# Side-chain swaps in an antibody Fv modelled against DNA ligase

Target, DNA ligase (possibly a single domain of it): MVCPDCNGTLKGAGTLYSCSECGISWEILFKCEVCMNTVTQMSSCGSVSFFCDTCKHLKSRESMNKEFIRKG

Starting Fv: VH: QVQLVQSGAEVKETGESLNISCKVSGNSITDRAISWVRQMPGNGLEWMGRINARISRTNYRPSFQGHVTISADKSTSTAYLQWRSLKASDTAMYYCARPLGEETGGRYLQQTSLIWGQGTMVTVSS VL: EIVMTQSPLTLPVTPGAPASISCRSSQSLVDSEGDTYLDWYLQKPGQSPQLLIYLVSKRYSGVPDRFSGSGSGTDFTLKISRVEAEDVGVYYCMQSGNKFDFGQGTRLEIK

Predicted starting complex, target first:
């Protein structure tokens, strides 16, 4: 993912990322591309998955829309 | 509304210095990194580099490193593209560009989209 | 630096006909998170470039649904289902990962 401010590389895990170039921290909201509801991350046995409670489907990171909230 | 307003067209001779500007209107230049893009006559777009004025960091495409200087003045919210000695091959349209502003409520879409200045035509005769 | 290669470079189209523009990158545009950083811009005559498509296939707000993007890895396509007179201009693909690299442009013309 790239930083909304400067297109620098974002590094992080889950929903918390930092720009390697400018140092800004971002929270990522994963949105279901079908219903636009926020999808929560689930972890199981060292695996991460995303489930849309409205659509009742698993979602891939690349299929979901992403929104960024600046944290600092 | 955020706008990028560039300085006017320039007609120069080889060997002259030049400084063209890109003023951020509506927001501060420290809000987003500013890129410069060259478009030579009849040709496509070339990214030259960018400045992050908040942290005073520049990144250049290697082919432009040492040929141009990208800078910013925080107090005037203005980015600059500078030549010490122009060449005839510097004849081009120059755009500044930056990422779009935040969405309502402090959220940003995942997009790499740029808003663009109106362009500055630079003509260098030999 | 990633080389972006577009074809065709000039595309004459009858009004109402479909159009298709190809873009190929010299290396994969997929990052470690699975996102693919490929954008399409339109530069209309006398104007600055404007965003059409980002992340391969996502239409920017206000872009008509006759524009669609597809592709993966190194091969990408922009399609216009029915070309209109207002679609005239030069189309650029751009990789938008860390730095930007543009294709050469495809000039769409009405014949």
């Amino acid at each position: 993912m790239v930083c909304p401010d400067c297109n620098g590389t974002l590094k992080g895990a889950g929903t918390l990322y930092s720009c390697s170039e400018c140092g800004i921290s971002w929270e990522i909201l994963f949105k279901c591309e079908v219903c636009m509801n926020t999808v929560t991350q689930m972890s199981s046995c060292g695996s991460v998955s995303f489930f849309c409670d409205t659509c009742k489907h698993l979602k891939s990171r690349e299929s979901m829309n992403k929104e960024f909230i600046r944290k600092g | 509304q955020v706008q990028l307003v560039q300085s006017g067209a320039e007609v120069k001779e080889t060997g002259e210095s030049l400084n063209i500007s890109c003023k951020v209107s509506g927001n501060s230049i420290t809000d987003r990194a500013i890129s410069w893009v060259r478009q030579m006559p009849g040709n496509g777009l070339e990214w030259m580099g960018r400045i992050n004025a908040r942290i005073s960091r520049t990144n250049y495409r290697p082919s432009f490193q040492g040929h141009v200087t990208i800078s910013a003045d925080k107090s005037t919210s203005t980015a600059y593209l500078q030549w010490r000695s122009l060449k005839a091959s510097d004849t081009a349209m120059y755009y500044c560009a930056r990422p779009l502003g935040e969405e309502t409520g402090g959220r940003y879409l995942q997009q790499t989209s740029l808003i663009w200045g109106q362009g500055t035509m630079v003509t260098v005769s030999s | 630096e990633i080389v972006m290669t577009q074809s065709p470079l000039t595309l004459p189209v009858t009004p109402g006909a479909p159009a298709s523009i190809s873009c190929r990158s010299s290396q994969s545009l997929v990052d470690s998170e699975g996102d693919t950083y490929l954008d399409w811009y339109l530069q209309k005559p006398g104007q600055s470039p404007q965003l059409l498509i980002y992340l391969v296939s996502k239409r920017y707000s206000g872009v008509p649904d006759r524009f669609s993007g597809s592709g993966s890895g190194t091969d990408f396509t922009l399609k216009i289902s029915r070309v209109e007179a207002e679609d005239v201009g030069v189309y650029y693909c751009m990789q938008s990962g860390n730095k930007f690299d543009f294709g050469q442009g495809t000039r769409l013309e009405i014949k």

The site took in the target's loops at Met1–Gly8 and Ser20–Cys22, strand residues including Tyr17, Trp26 and Asn65–Arg70, and helical Arg61 and Glu62. All structures and binding changes came from a computational model, and none was measured.

Binder residues are marked HC (heavy chain) or LC (light chain) and numbered sequentially along each chain; unmarked residues are the target's. Each candidate was built from, and compared with, the best design up to that point, called the parent.

## CDR-H3 and CDR-L1

The first candidate paired HC Tyr108Asn with LC Asp35Tyr, and predicted binding deteriorated sharply. In the parent, HC Tyr108 lay against Pro4 and Trp26 and shared a backbone hydrogen bond with Phe68, while LC Asp35 formed a salt bridge with Lys66. The candidate could not be placed reliably. Losing either the ring or the charge could have been responsible.

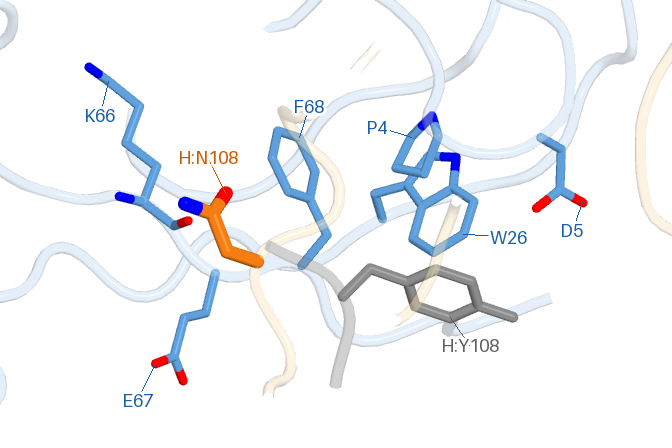
HC Tyr108Asn, overlaid on the parent's pose near Pro4, Trp26 and Phe68, with the old side chain gray, the new one orange and target residues blue. These views use one predicted model apiece and draw its polar contacts as dashes; the text follows the consensus of the predictions, so the two can differ.

The LC Glu33Asp candidate was predicted to bind more weakly than the parent. The CDR-L1 glutamate had rested on Tyr17, hydrogen-bonded to it and formed a salt bridge with Arg61. No trustworthy pose emerged, but aspartate, one carbon shorter, may have lacked the reach for these partners.

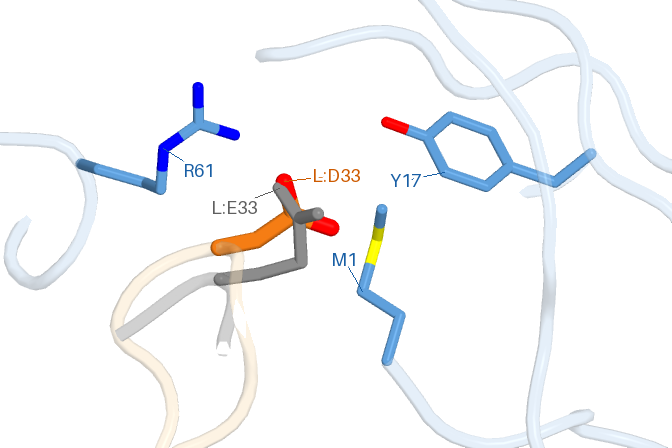
LC Glu33Asp with Met1, Tyr17 and Arg61.

For HC Gly106Phe with LC Tyr37Leu, the computed result was weaker binding. HC Gly106 had only grazed Phe68, Ile69 and Arg70, whereas LC Tyr37 had covered Met1 and Val2 and hydrogen-bonded to their backbone. Leucine has no hydroxyl to offer, and phenylalanine may have crowded CDR-H3, but the pose was uncertain and neither swap was tried alone.

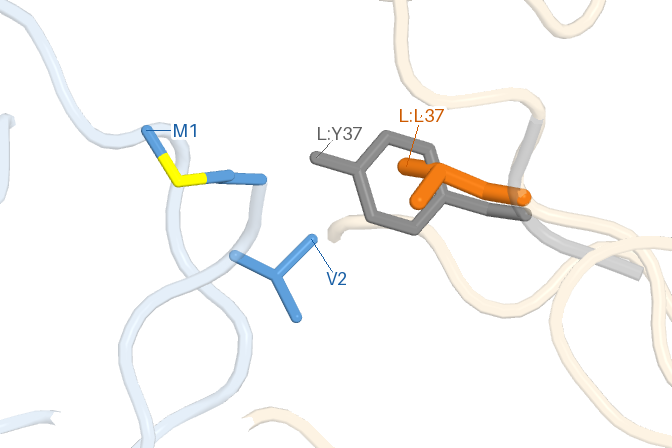
LC Tyr37Leu with Met1 and Val2.

## Around the target's N-terminal loop and Lys66

Relative to the parent, HC Ala33Thr made the predicted interaction neither stronger nor weaker. This CDR-H1 position kept its contact with Cys6 and traded a backbone hydrogen bond with Asp5 for a hydrogen bond to Asn7. HC Arg32 shifted from Asp5 to Pro4, giving up its salt bridge, and HC Arg50 lost its bond to the Cys6 backbone. Gains and losses apparently cancelled, and the parent stayed.

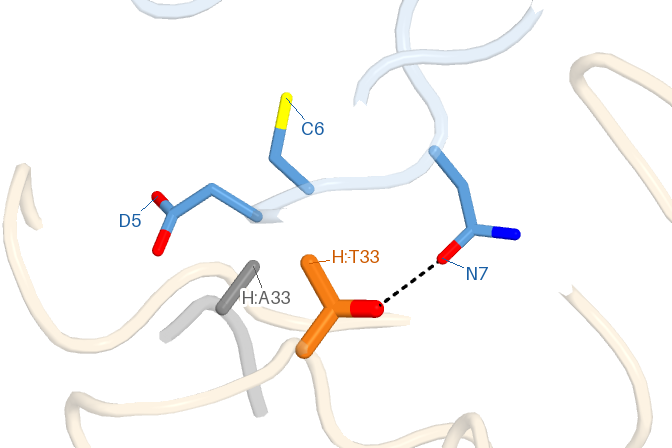
HC Ala33Thr with Asp5, Cys6 and Asn7.

With HC Tyr108Glu and LC Glu33Lys, the binder's modelled hold was far weaker. One swap replaced the ring beside Trp26 with an acid, and the other turned Arg61's partner positive. Both looked chemically unfavorable, though the paired swaps and an unreliable pose left the cause open.

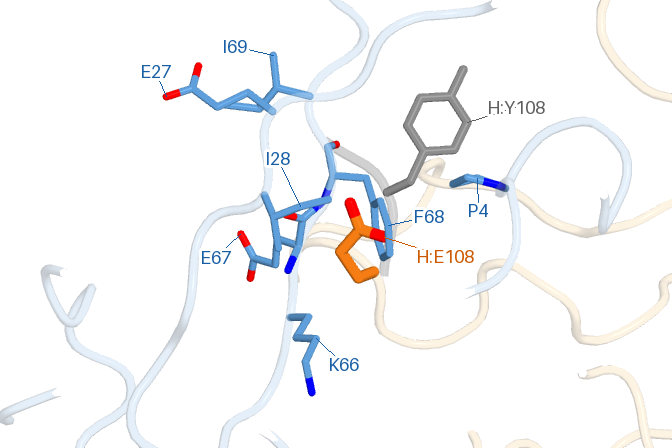
HC Tyr108Glu, overlaid on the parent's pose near Pro4, Lys66, Glu67 and Phe68.

For the binder carrying LC Glu33Gln, predicted association was disfavored relative to the parent. Glutamine has the length to reach Tyr17 but cannot form a salt bridge with Arg61. The pose was again uncertain; together with the aspartate result, the outcome suggested that this position needed both length and negative charge.

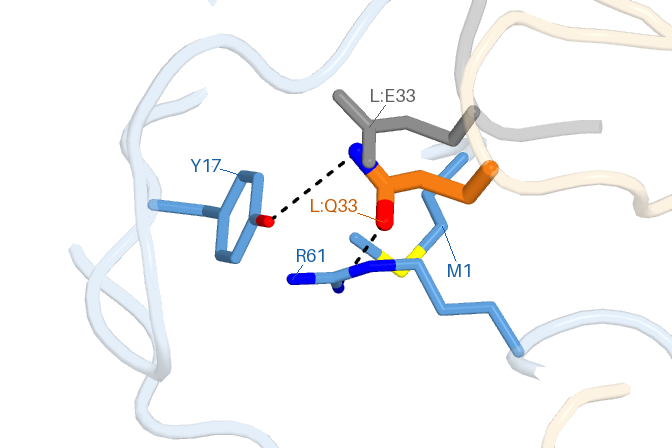
LC Glu33Gln with Met1, Tyr17 and Arg61.

With HC Thr112Ile, predicted binding held steady. Both side chains are branched, and both sat against Val2 from CDR-H3. A hydrogen bond appeared between LC Asn98 and Glu21 without evident benefit, and the swap was not kept.

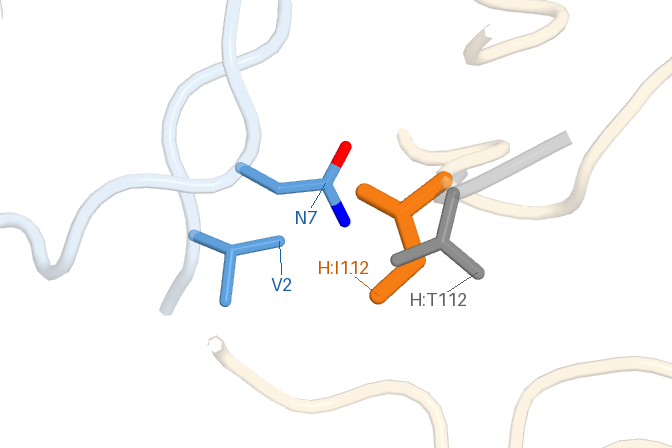
HC Thr112Ile with Val2 and Asn7.

Against the parent, the HC Gln110Lys candidate was expected to bind far more weakly. The CDR-H3 glutamine had lain along Lys66 and Phe68, with a backbone hydrogen bond to Lys66. The model found no dependable placement, but repulsion between the new lysine and Lys66 was a plausible cause.

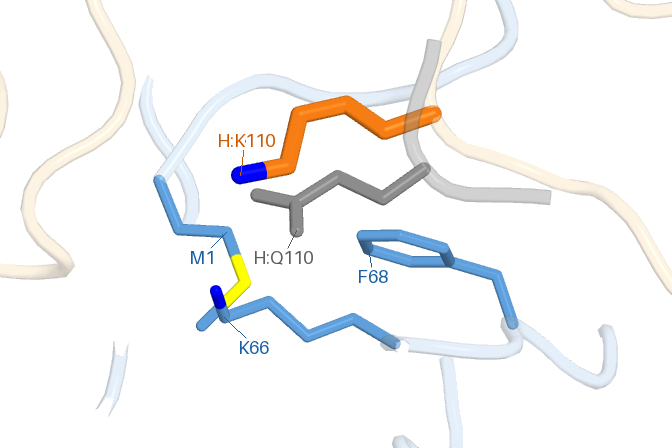
HC Gln110Lys with Met1, Lys66 and Phe68.

## The heavy chain at Pro4–Asn7 and Glu21

Computed binding was essentially unaltered for HC Asp31Leu. The CDR-H1 aspartate had only brushed Asp5, and leucine only brushed Pro4 and Asp5. The position seemed too peripheral to matter much, and the parent was retained.

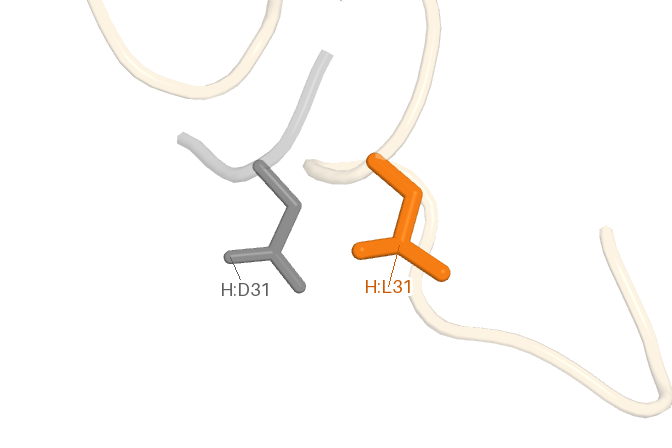
HC Asp31Leu, with no target residue near enough to be drawn.

Together, HC Arg32Lys and LC Tyr37Trp made the predicted interaction weaker. HC Arg32 had formed a salt bridge with Asp5, despite the nearby positive charge of Arg70. Lysine kept the charge with less reach, while tryptophan put a larger ring, lacking tyrosine's hydroxyl, at the position facing Met1 and Val2. With no settled pose, neither explanation could be checked.

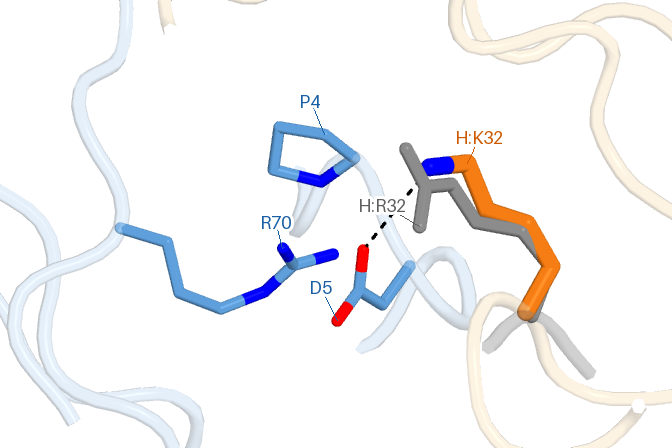
HC Arg32Lys with Pro4, Asp5 and Arg70.

In the HC Pro99Ile candidate, the modelled hold was stronger. Proline, at the base of CDR-H3, had merely skimmed Pro4, Asp5 and Asn7; isoleucine pressed against Cys6 and Asn7, probably filling spare room. HC Tyr108 exchanged its Pro4 contact for Arg70, HC Arg54 no longer sat near Arg70's like charge, and the LC Lys99 backbone bonded to Asn7. This candidate became the parent.

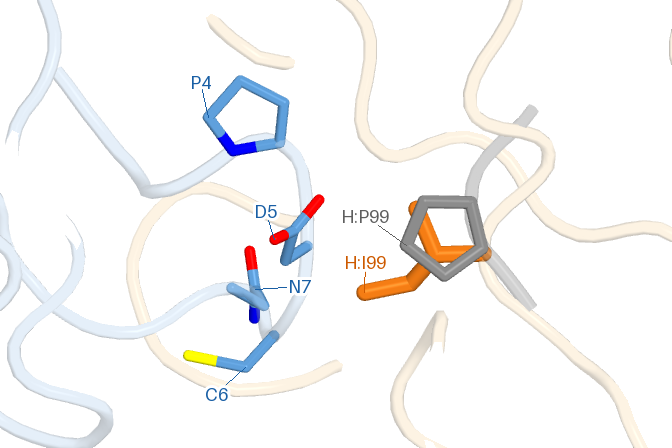
HC Pro99Ile with Pro4, Asp5, Cys6 and Asn7.

With HC Arg50Phe, predicted association was less favorable than for the new parent. In that parent, the CDR-H2 arginine made only glancing contact with Cys6, Asn7 and Glu21. Phenylalanine settled against Cys6, Glu21 and Cys22 but offered the acid no countercharge. HC Arg32 also traded its Asp5 salt bridge for a bond to the Pro4 backbone, and HC Arg54 returned toward Arg70. The extra packing apparently did not compensate.

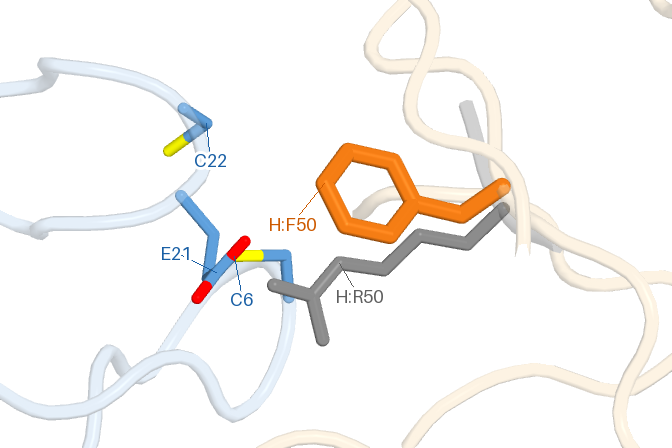
HC Arg50Phe with Cys6, Glu21 and Cys22, the parent overlaid on the candidate's pose.

With HC Arg50Lys, predicted binding improved. Lysine hydrogen-bonded to the Cys6 backbone and formed a salt bridge with Glu21, as arginine had in the starting design but no longer did. The smaller cation perhaps fitted better once HC Ile99 also lay against Cys6. The swap was carried forward.

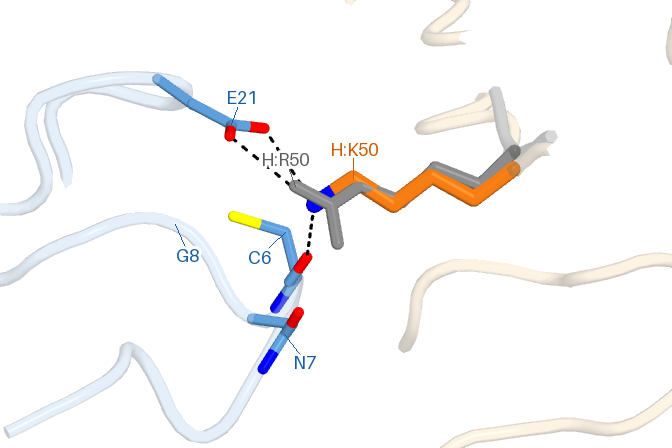
HC Arg50Lys with Cys6, Asn7, Gly8 and Glu21.

## CDR-H3 and CDR-L1 at Met1–Pro4 and Glu62–Glu67

Built on this updated parent, the HC Thr112Ile candidate was predicted to bind more weakly. Isoleucine still touched Val2 as threonine had, while HC Leu109 gained contact with Glu67 and HC Gln110 a backbone hydrogen bond with Lys66. The contacts did not explain the decline, but a swap that was neutral in one background had proved unfavorable in another.

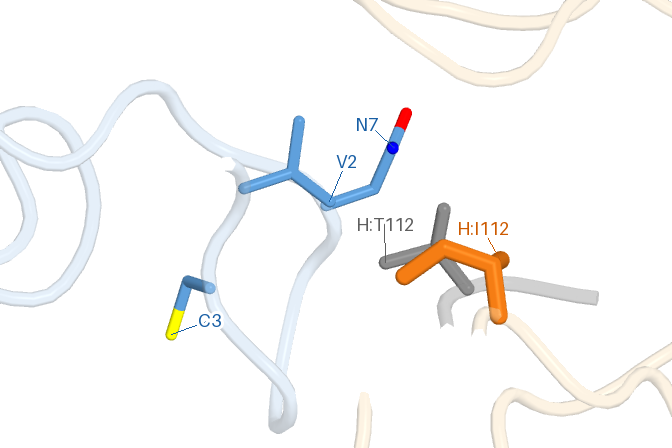
HC Thr112Ile with Val2, Cys3 and Asn7.

For LC Asp35Asn, computed binding was far weaker. Aspartate had nestled against Lys66 in a salt bridge; asparagine, similar in size but neutral, scarcely reached Met1 or Lys66. LC Glu33 also let go of Tyr17, and HC Gln110 stopped packing against Lys66. New contacts from HC Lys50 to Asn7 and HC Tyr108 to Pro4 did not make up the loss. The charge probably anchored this side of the interface.

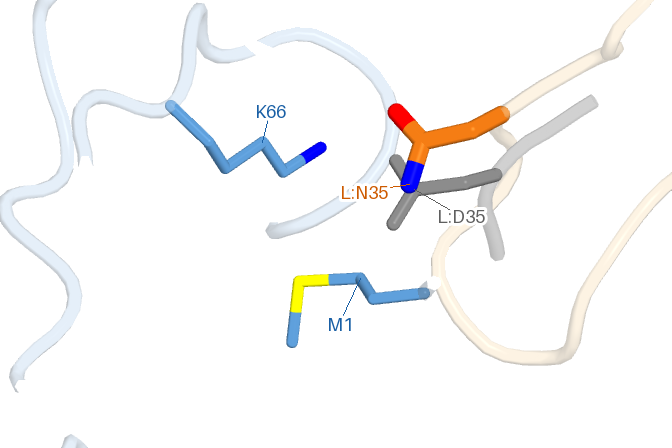
LC Asp35Asn with Met1 and Lys66.

Relative to the parent, HC Gly101Thr with LC Gly34Leu made the predicted interaction stronger. HC Gly101 had made no consistent contact, whereas threonine leaned on Pro4 and hydrogen-bonded to its backbone. LC Gly34 had been at the fringe of Glu62, and leucine lay against it. HC Leu109 gained contact with Glu67 and LC Glu33 a backbone bond to Lys66, while HC Ile99 left Asn7 and LC Asp35 kept its salt bridge with less packing. Either new side chain could have supplied the gain, and both were kept.

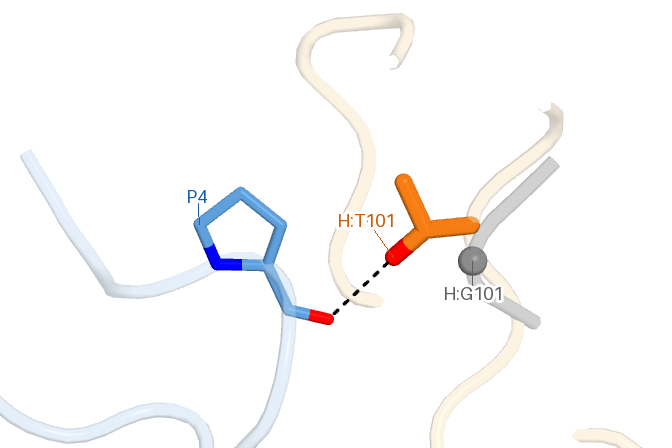
HC Gly101Thr with Pro4.

## The whole interface

That candidate was the best overall, carrying HC Arg50Lys, HC Pro99Ile, HC Gly101Thr and LC Gly34Leu. It was predicted to bind far better than the starting Fv, with moderate confidence in the modelled interface.

Final Fv: VH: QVQLVQSGAEVKETGESLNISCKVSGNSITDRAISWVRQMPGNGLEWMGKINARISRTNYRPSFQGHVTISADKSTSTAYLQWRSLKASDTAMYYCARILTEETGGRYLQQTSLIWGQGTMVTVSS VL: EIVMTQSPLTLPVTPGAPASISCRSSQSLVDSELDTYLDWYLQKPGQSPQLLIYLVSKRYSGVPDRFSGSGSGTDFTLKISRVEAEDVGVYYCMQSGNKFDFGQGTRLEIK

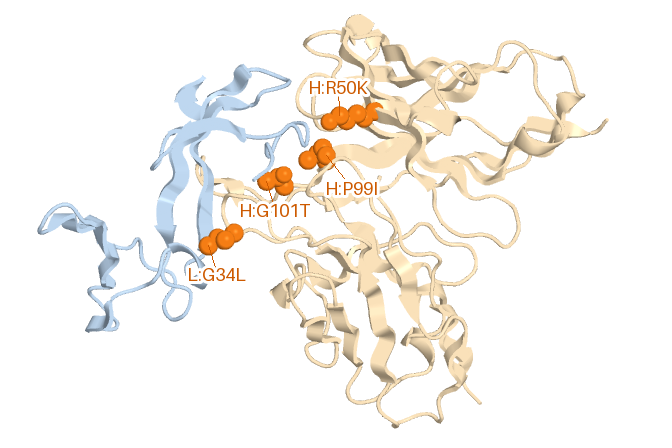
The final complex, with the target pale blue, the binder pale orange and side chains differing from the start as orange spheres.

The predictions favored matched charges: glutamate at LC 33 for Arg61 and Tyr17, aspartate at LC 35 for Lys66, and lysine at HC 50 for Glu21 and the Cys6 backbone. They also favored isoleucine at HC 99 against Cys6, neutral glutamine at HC 110 along Lys66 and Phe68, and, as a pair, threonine at HC 101 and leucine at LC 34. HC Tyr108 on Trp26 and Phe68, LC Tyr37 on Met1 and Val2, and HC Arg32 on Asp5 looked worth keeping, although each was changed only alongside another swap.

The predictions argued against neutralizing either CDR-L1 acid at 33 or 35, shortening LC Glu33, placing lysine at HC 110 or putting phenylalanine at HC 50. Extra hydrophobic bulk at HC 31 or HC 112 brought no predicted gain.